The target is a DUF5626 family protein from Enterococcus.

Target sequence: MKKLFGIVLFLFCFTSNITGHASVLTETDYFLEQSEPIMSKYIDEDGDEVTTTIERLPSFSRIAKGTYKISKEKSGAWRVSFHVSINSSKQITGTSNMSVKALSGSITSTSLTSNKTSATCKFTRKVGTISSTANVTATIKNGKLVTN

Starting binder sequence: NNESEAERLERVFERLLELLRAMKSIINQGGSRAEFEAPARQFREVIRENPEFAQAETVLQKFERKFEAALRAQ

Predicted starting complex, target first:
Amino acid sequence: MKKLFGIVLFLFCFTSNITGHASVLTETDYFLEQSEPIMSKYIDEDGDEVTTTIERLPSFSRIAKGTYKISKEKSGAWRVSFHVSINSSKQITGTSNMSVKALSGSITSTSLTSNKTSATCKFTRKVGTISSTANVTATIKNGKLVTN
Amino acid sequence: NNESEAERLERVFERLLELLRAMKSIINQGGSRAEFEAPARQFREVIRENPEFAQAETVLQKFERKFEAALRAQ
């Protein structure tokens, strides 16, 4: 059983619908040494398609360090990306290259923070008079990079 | 035909999205109950035929509540 990027994530995230179980990627999660990008898709509780991509960026540096691009798009709403640097001990050492774009409405605030195990892009989006806050988080779990 | 299980699940996923987009449009435009009920009925049929997506019923129920609220706001 195996490489079921969009469909597997849809079934797991969609079927759980339980906040505590959300966002755990399957056994096809992104291993830090992996060179192929991963794409996953699910339908969120608003009925919107959400697409997540994790990609290791090219590097000539020592094998144990990598930079990873995290991208997430909620169809018709917003698009986010940022880079996460990870050292040989599988710890996050920094973030960079944050991009947050509204596909509708406007973005009113953004932040990108990290610690050794997670990086979070938080932003506020305004549509008409309604504001909402969203997070895109990349977490190191069991030697894998996992997004929510 | 030679459709794999993964291809079938992806096709069903895209069909469900199409129906949700139709329902969302109808809600936003103030459409009639008859207009909303057609895609809602199709959505239930799709998940009935594809039990892997049974949990999608929860999203449909949220859309049904949103539609009823929109109808009352007219």

Every structure and every effect on binding described here is a computed prediction, not a measurement.

## Mutant 1: Q55H

The substitution is Q55H, and the predicted verdict is neutral. In the starting binder, Q55 of helix 3 rests against the ring of the target's F14. Histidine finds no lasting partner, and the binder shifts on the target. The glutamine contact therefore seems to contribute little. The starting sequence remains the working design.

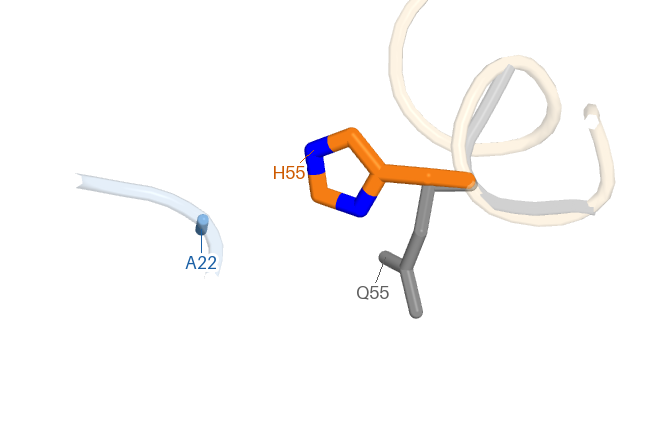
Q55H near target A22, with the old binder laid onto the new pose, the old side chain in gray, the new one in orange and the target residue in blue. In every panel, a dashed line is a polar contact in that particular model; only those that persist from model to model count as bonds in the text.

## Mutant 2: L9W

By the model's reckoning, the L9W mutant is a stronger binder than the working design. Leucine at this helix 1 position has no consistent contact, whereas tryptophan lies against the target's F12, C13 and K41. The binder repositions, and its E10 gains a salt bridge to target K41. The broad indole ring plausibly reaches surface that leucine cannot, and the new charge pair may add to the benefit. L9W is carried forward.

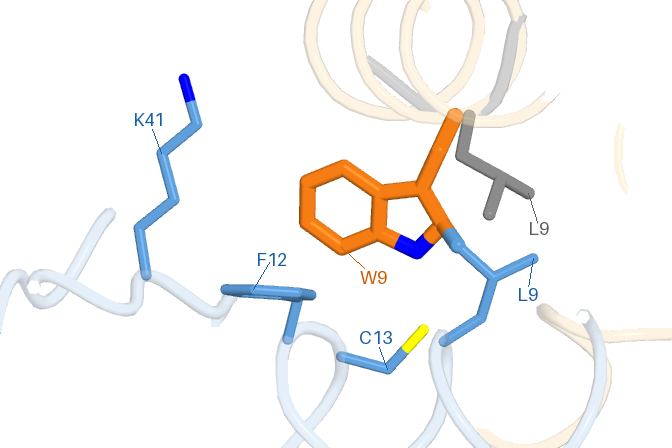
L9W with target L9, F12, C13 and K41, the old binder superposed on the new pose.

## Mutant 3: Q55H and V59I

The pairing of Q55H with V59I is worth a look, because it improves predicted binding. Both sites are in helix 3. Binder V59 only grazes the target's D44, E45 and G47, while I59, in an adjusted pose, settles against target I43. Binder position 55 trades its contact with target F14 for a slight touch on L11. A snug meeting of two isoleucines is an attractive explanation, especially as Q55H alone was neutral earlier, but V59I is not tested separately. Both substitutions enter the working design.

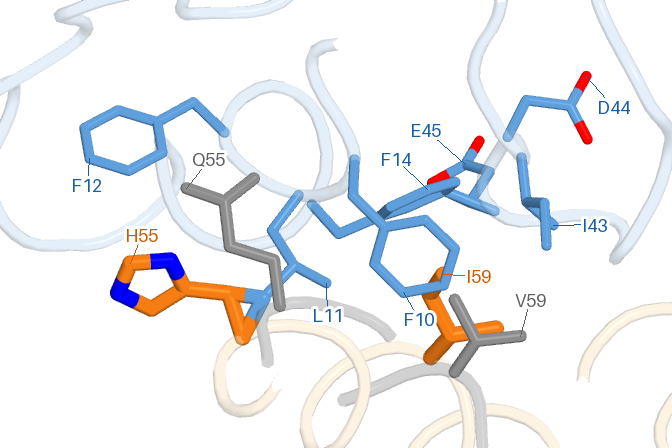
V59I and Q55H with target residues including L11, F14, I43, D44 and E45.

## Mutant 4: A6E

For A6E, the computed verdict is no real change. The alanine, early in helix 1, has no regular partner. Glutamate reaches the target's I7 as the pose moves, but a nonpolar side chain offers its charge nothing to pair with, which may be why the added contact brings no advantage. The working design keeps A6.

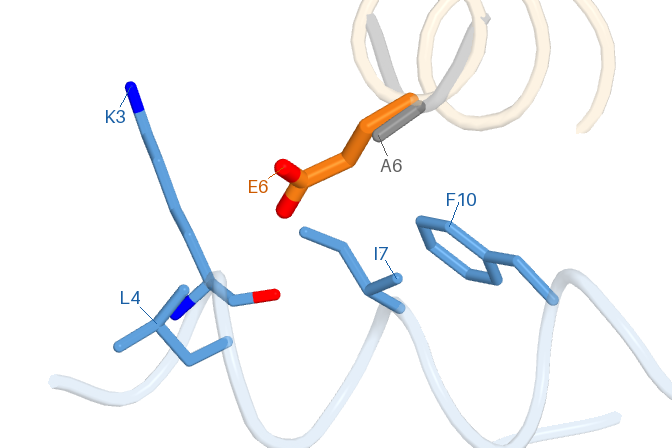
A6E with target K3, L4, I7 and F10, the old binder superposed on the new pose.

## Mutant 5: E10I

As modelled, the E10I mutant binds more weakly than the working design. Binder E10, in helix 1, forms a salt bridge with target K41, and isoleucine puts no stable contact in its place. The binder moves, and its E14 also loses a bridge to K41. Giving up these charge pairs with nothing in return probably accounts for the loss. The substitution is dropped.

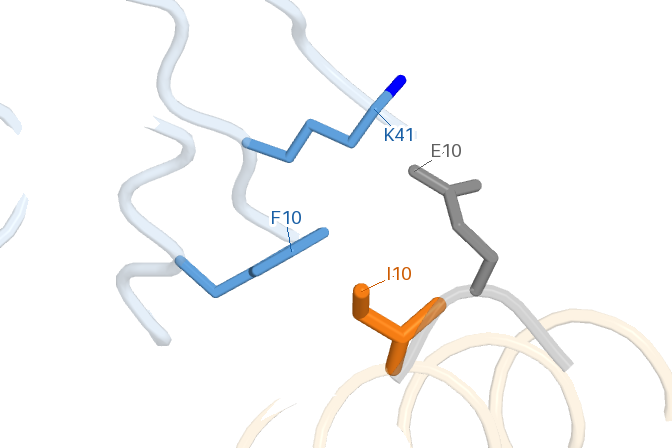
E10I with target F10 and K41.

## Mutant 6: A56F

A56F deserves attention, because it greatly impairs predicted binding. Alanine at this helix 3 position makes no persistent contact, while phenylalanine meets the target's I43 in an altered pose. A new hydrophobic contact would ordinarily look favorable, so the contacts alone do not explain the result. Perhaps the ring displaces the binder without supplying an interaction that repays the move. The working design is unchanged.

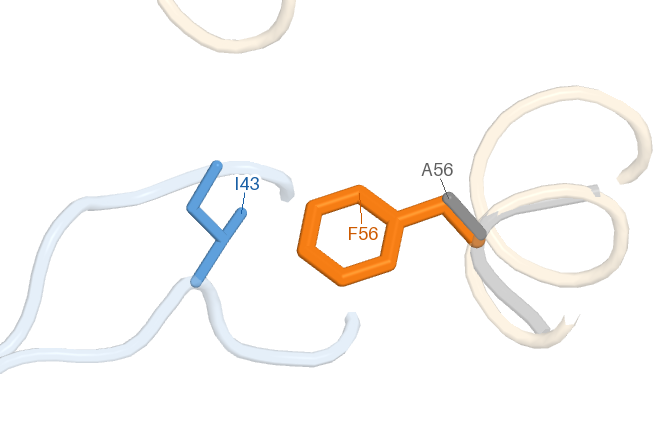
A56F with target I43, the old binder superposed on the new pose.

## Mutant 7: L16Y

The substitution is L16Y, and the predicted verdict is a large loss. Leucine and tyrosine at this helix 1 site both merely brush the target's I43, so the contacts offer no clear cause. The pose does shift, and the larger, more polar ring may disturb how the binder's helices fit together. L16 stays.

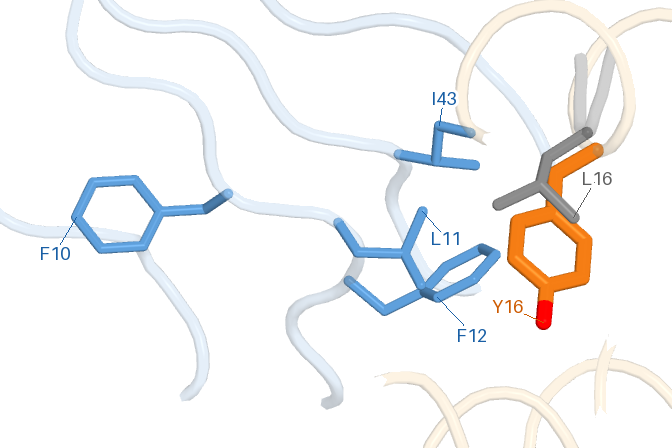
L16Y with target F10, L11, F12 and I43.

## Mutant 8: F13V and A56Y

By the model's reckoning, the mutant carrying F13V and A56Y is a far weaker binder than the working design. Binder F13, in helix 1, spans the target's K41, Y42, I43 and E49, of which the smaller valine retains only I43. In helix 3, the previously unengaged position 56 now lies against target I43 and hydrogen-bonds to its backbone.

In the rearranged complex, binder L16 also closes on I43, but the salt bridges from binder E10 to target K41 and from binder K62 to target E45 disappear. Loss of the broad F13 contact is a plausible cause, although the two substitutions cannot be judged separately here. The pair is rejected.

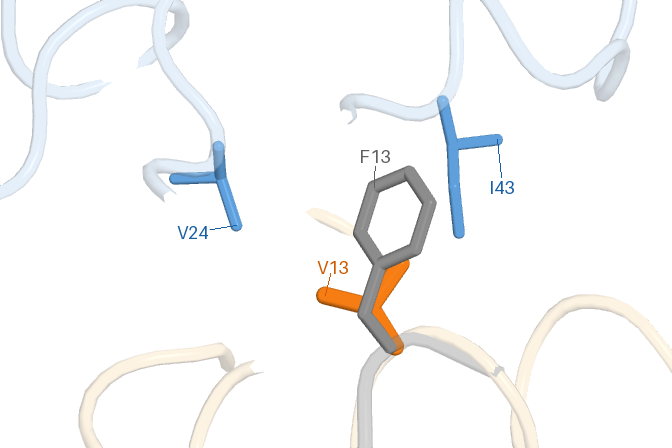
F13V with target V24 and I43, the old binder superposed on the new pose.

## Mutant 9: W9L and N28R

The combination of W9L and N28R is instructive, because it weakens predicted binding. Both lie in helix 1. Restoring leucine removes the tryptophan's contact with target K41, and in the shifted pose binder E10 leaves its salt bridge with K41 to rest against target F10. Binder position 28 has no settled contact as either residue. The result agrees with the earlier benefit of L9W, though an effect of the arginine cannot be excluded. Neither substitution is kept.

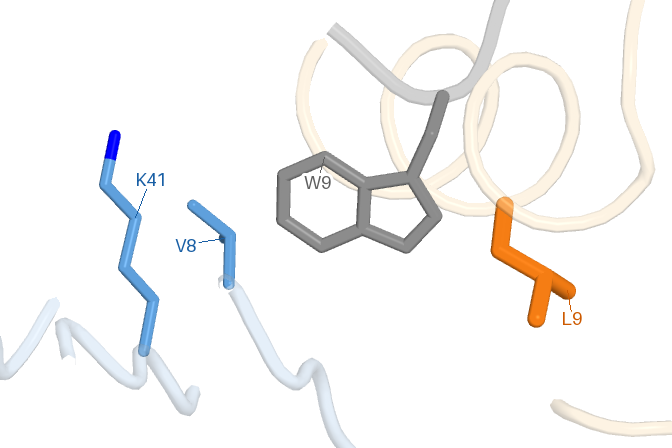
W9L with target V8 and K41.

## Mutant 10: L17Q and F53H

For L17Q with F53H, the computed verdict is a large loss. In the working design, L17 of helix 1 sits against the target's I43 and E49, while F53, in a binder loop, lightly touches target L11. The mutant cannot be placed reliably on the target, so its contacts are unknown. Both substitutions make a hydrophobic side chain more polar, which could weaken the cover over I43, the binder's own core, or both. The working design stands.

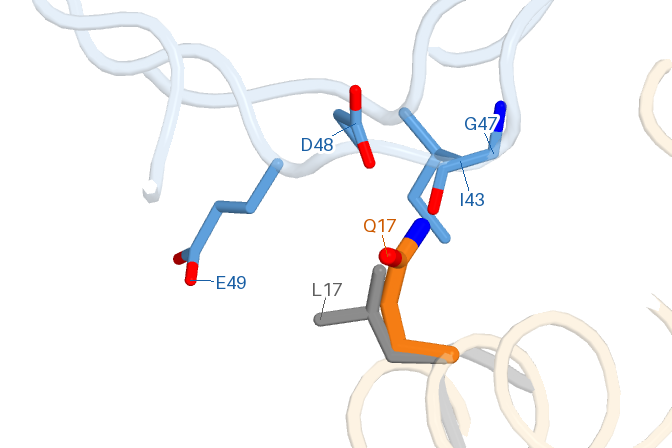
L17Q with target I43, G47, D48 and E49, the mutant superposed on the earlier design's pose.

## Mutant 11: T58S and K62R

The mutant with T58S and K62R is expected to bind about as well as the working design. In helix 3, neither threonine nor serine at position 58 holds a target contact. Binder K62 lies against target E45 and forms a salt bridge with it; arginine preserves both interactions and adds a bridge to target D46. As the pose adjusts, binder W9 also meets target L9. The additions bring no clear benefit, perhaps partly because exposed charge pairs compete with water. Neither substitution is adopted.

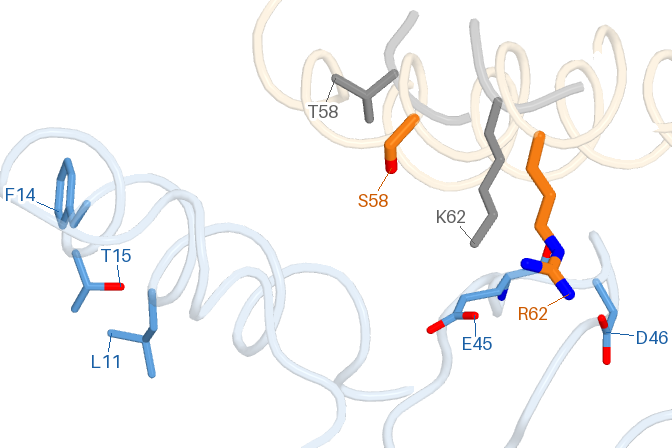
K62R and T58S with target L11, F14, T15, E45 and D46.

## Mutant 12: K66H

K66H is worth a look, because it leaves predicted binding about where it was. The lysine, in helix 3, forms a salt bridge with D46 in the target's acidic loop. With histidine the binder shifts and this position disengages, suggesting that the bridge is dispensable. The working design retains K66.

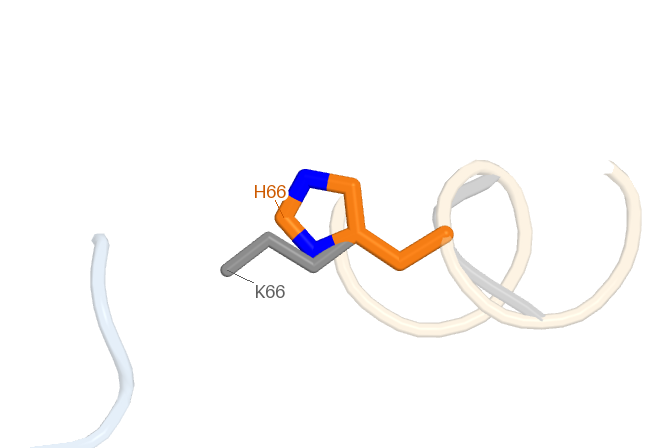
K66H, with the old binder superposed on the new pose and no target residue near enough to draw.

## Mutant 13: W9A and A56E

The substitutions are W9A and A56E, and the predicted verdict is a loss. In helix 1, the tryptophan's contact with target K41 gives way to an alanine contact with target F10 as the binder moves. In helix 3, glutamate skims target I43, where alanine had no firm contact. Removing the large ring and bringing a charge beside a hydrophobic side chain could each be costly, and their shares are unresolved. Both are discarded.

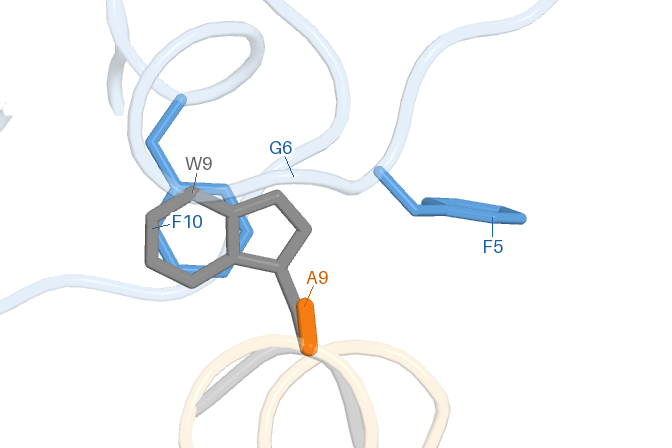
W9A with target F5, G6 and F10, the old binder superposed on the new pose.

## Mutant 14: E10S and A56Y

By the model's reckoning, the mutant combining E10S and A56Y binds more strongly than the working design. Serine in helix 1 gives up the glutamate's salt bridge to target K41 and finds no regular partner. The pose changes, and the bridges from binder E14 to target K41 and from binder K62 to target E45 go too. In helix 3, however, Y56 does what alanine could not, resting on target I43 and hydrogen-bonding to its backbone.

Tyrosine differs from the unfavorable phenylalanine only by a hydroxyl, so the hydrogen bond may be what repays both the ring's bulk and the lost bridges. This remains an inference, since A56Y is not tested alone and fared very poorly alongside F13V. Both substitutions are carried forward.

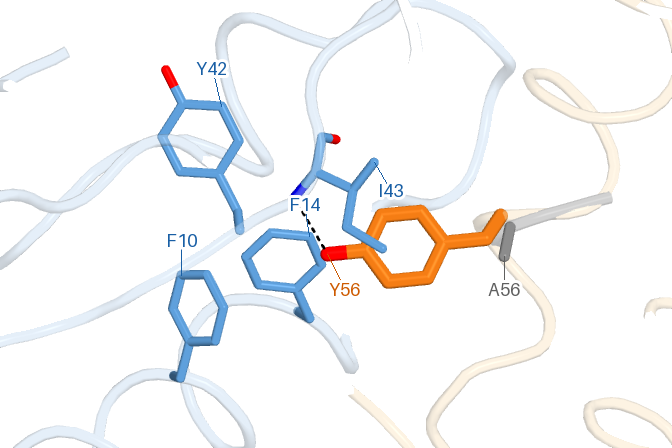
A56Y with target F10, F14, Y42 and I43, the old binder superposed on the new pose.

## Mutant 15: N28R and Y56L

N28R with Y56L merits attention, because it impairs predicted binding. Position 28, in helix 1, again has no lasting contact before or after. Leucine at binder position 56 still meets target I43 but cannot make the tyrosine's hydrogen bond. In the new pose, binder L20 gains contact with target G47, while binder H55 parts from target L25. The result fits a role for the hydroxyl, although N28R may also contribute. The working design keeps N28 and Y56.

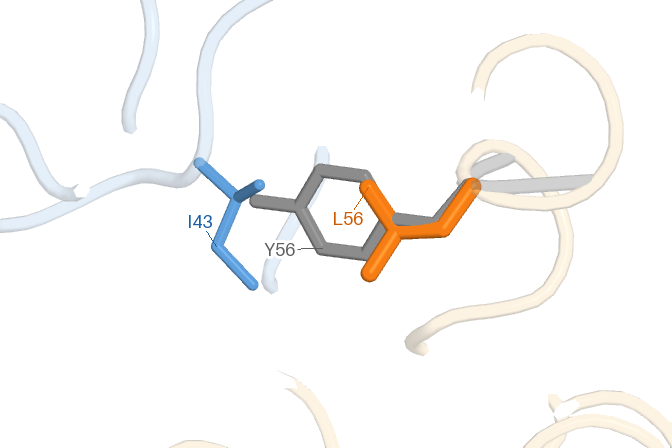
Y56L with target I43, the old binder superposed on the new pose.

## Mutant 16: F13R and F63Y

For F13R with F63Y, the computed verdict is a large loss. In the working design, F13 of helix 1 covers the target's K41, Y42, I43 and E49, and F63 of helix 3 lies over target D46 and G47. No trustworthy pose emerges for the mutant. Arginine would bring a positive charge near target K41 and the nonpolar I43, and tyrosine would add a hydroxyl that may lack a partner, so either could be responsible. Neither is retained.

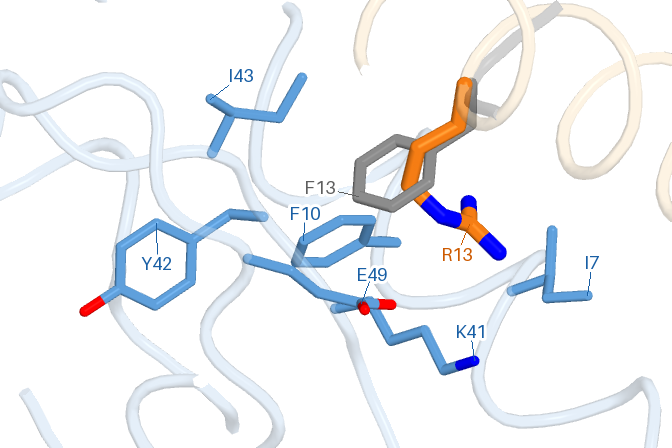
F13R with target I7, F10, K41, Y42, I43 and E49, the mutant superposed on the earlier design's pose.

## The final design and what the target favors

The best design overall is mutant 14, which carries L9W, E10S, Q55H, A56Y and V59I. It is predicted to bind far better than the starting binder, and its interface is modelled with confidence.

Final binder sequence: NNESEAERWSRVFERLLELLRAMKSIINQGGSRAEFEAPARQFREVIRENPEFAHYETILQKFERKFEAALRAQ

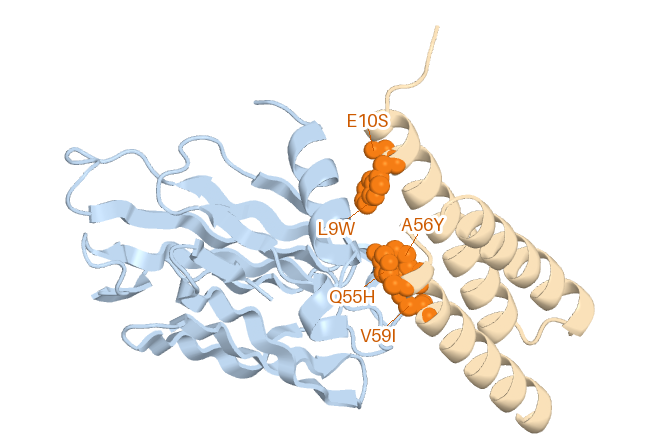
The whole final complex, with the target in pale blue, the binder in pale orange and the side chains that differ from the start as orange spheres.

The predictions favor a binder that surrounds the target's I43 with hydrophobic side chains from two helices: F13, L17 and L20 from helix 1, and Y56 and I59 from helix 3. Binder position 13 appears to want a broad aromatic ring that also reaches target K41, Y42 and E49. At position 56, the favored residue is tyrosine, in company with binder S10 and F13, adding a backbone hydrogen bond to its packing. Tryptophan at binder position 9 helps when introduced, although it is not among the final contacts.

Around this center, binder F63 covers target D46 and G47, and binder H55 rests on target L25. Positive side chains suit the target's acidic turn: binder K24 pairs with target D48 and hydrogen-bonds to the backbone of D46, while binder K62 pairs with the D46 side chain. Adding or removing a further salt bridge to D46 makes little predicted difference.

The predictions argue against phenylalanine at binder position 56, tyrosine at 16, and surrendering the bridges to target K41 without a compensating contact. Less directly, because the evidence comes from paired substitutions, they discourage a small or charged residue at binder position 13, polar replacements at 17 and 53, a smaller residue at 9, and leucine or glutamate at 56. What they favor most is close nonpolar cover over the target's I43, together with a hydrogen bond to its backbone.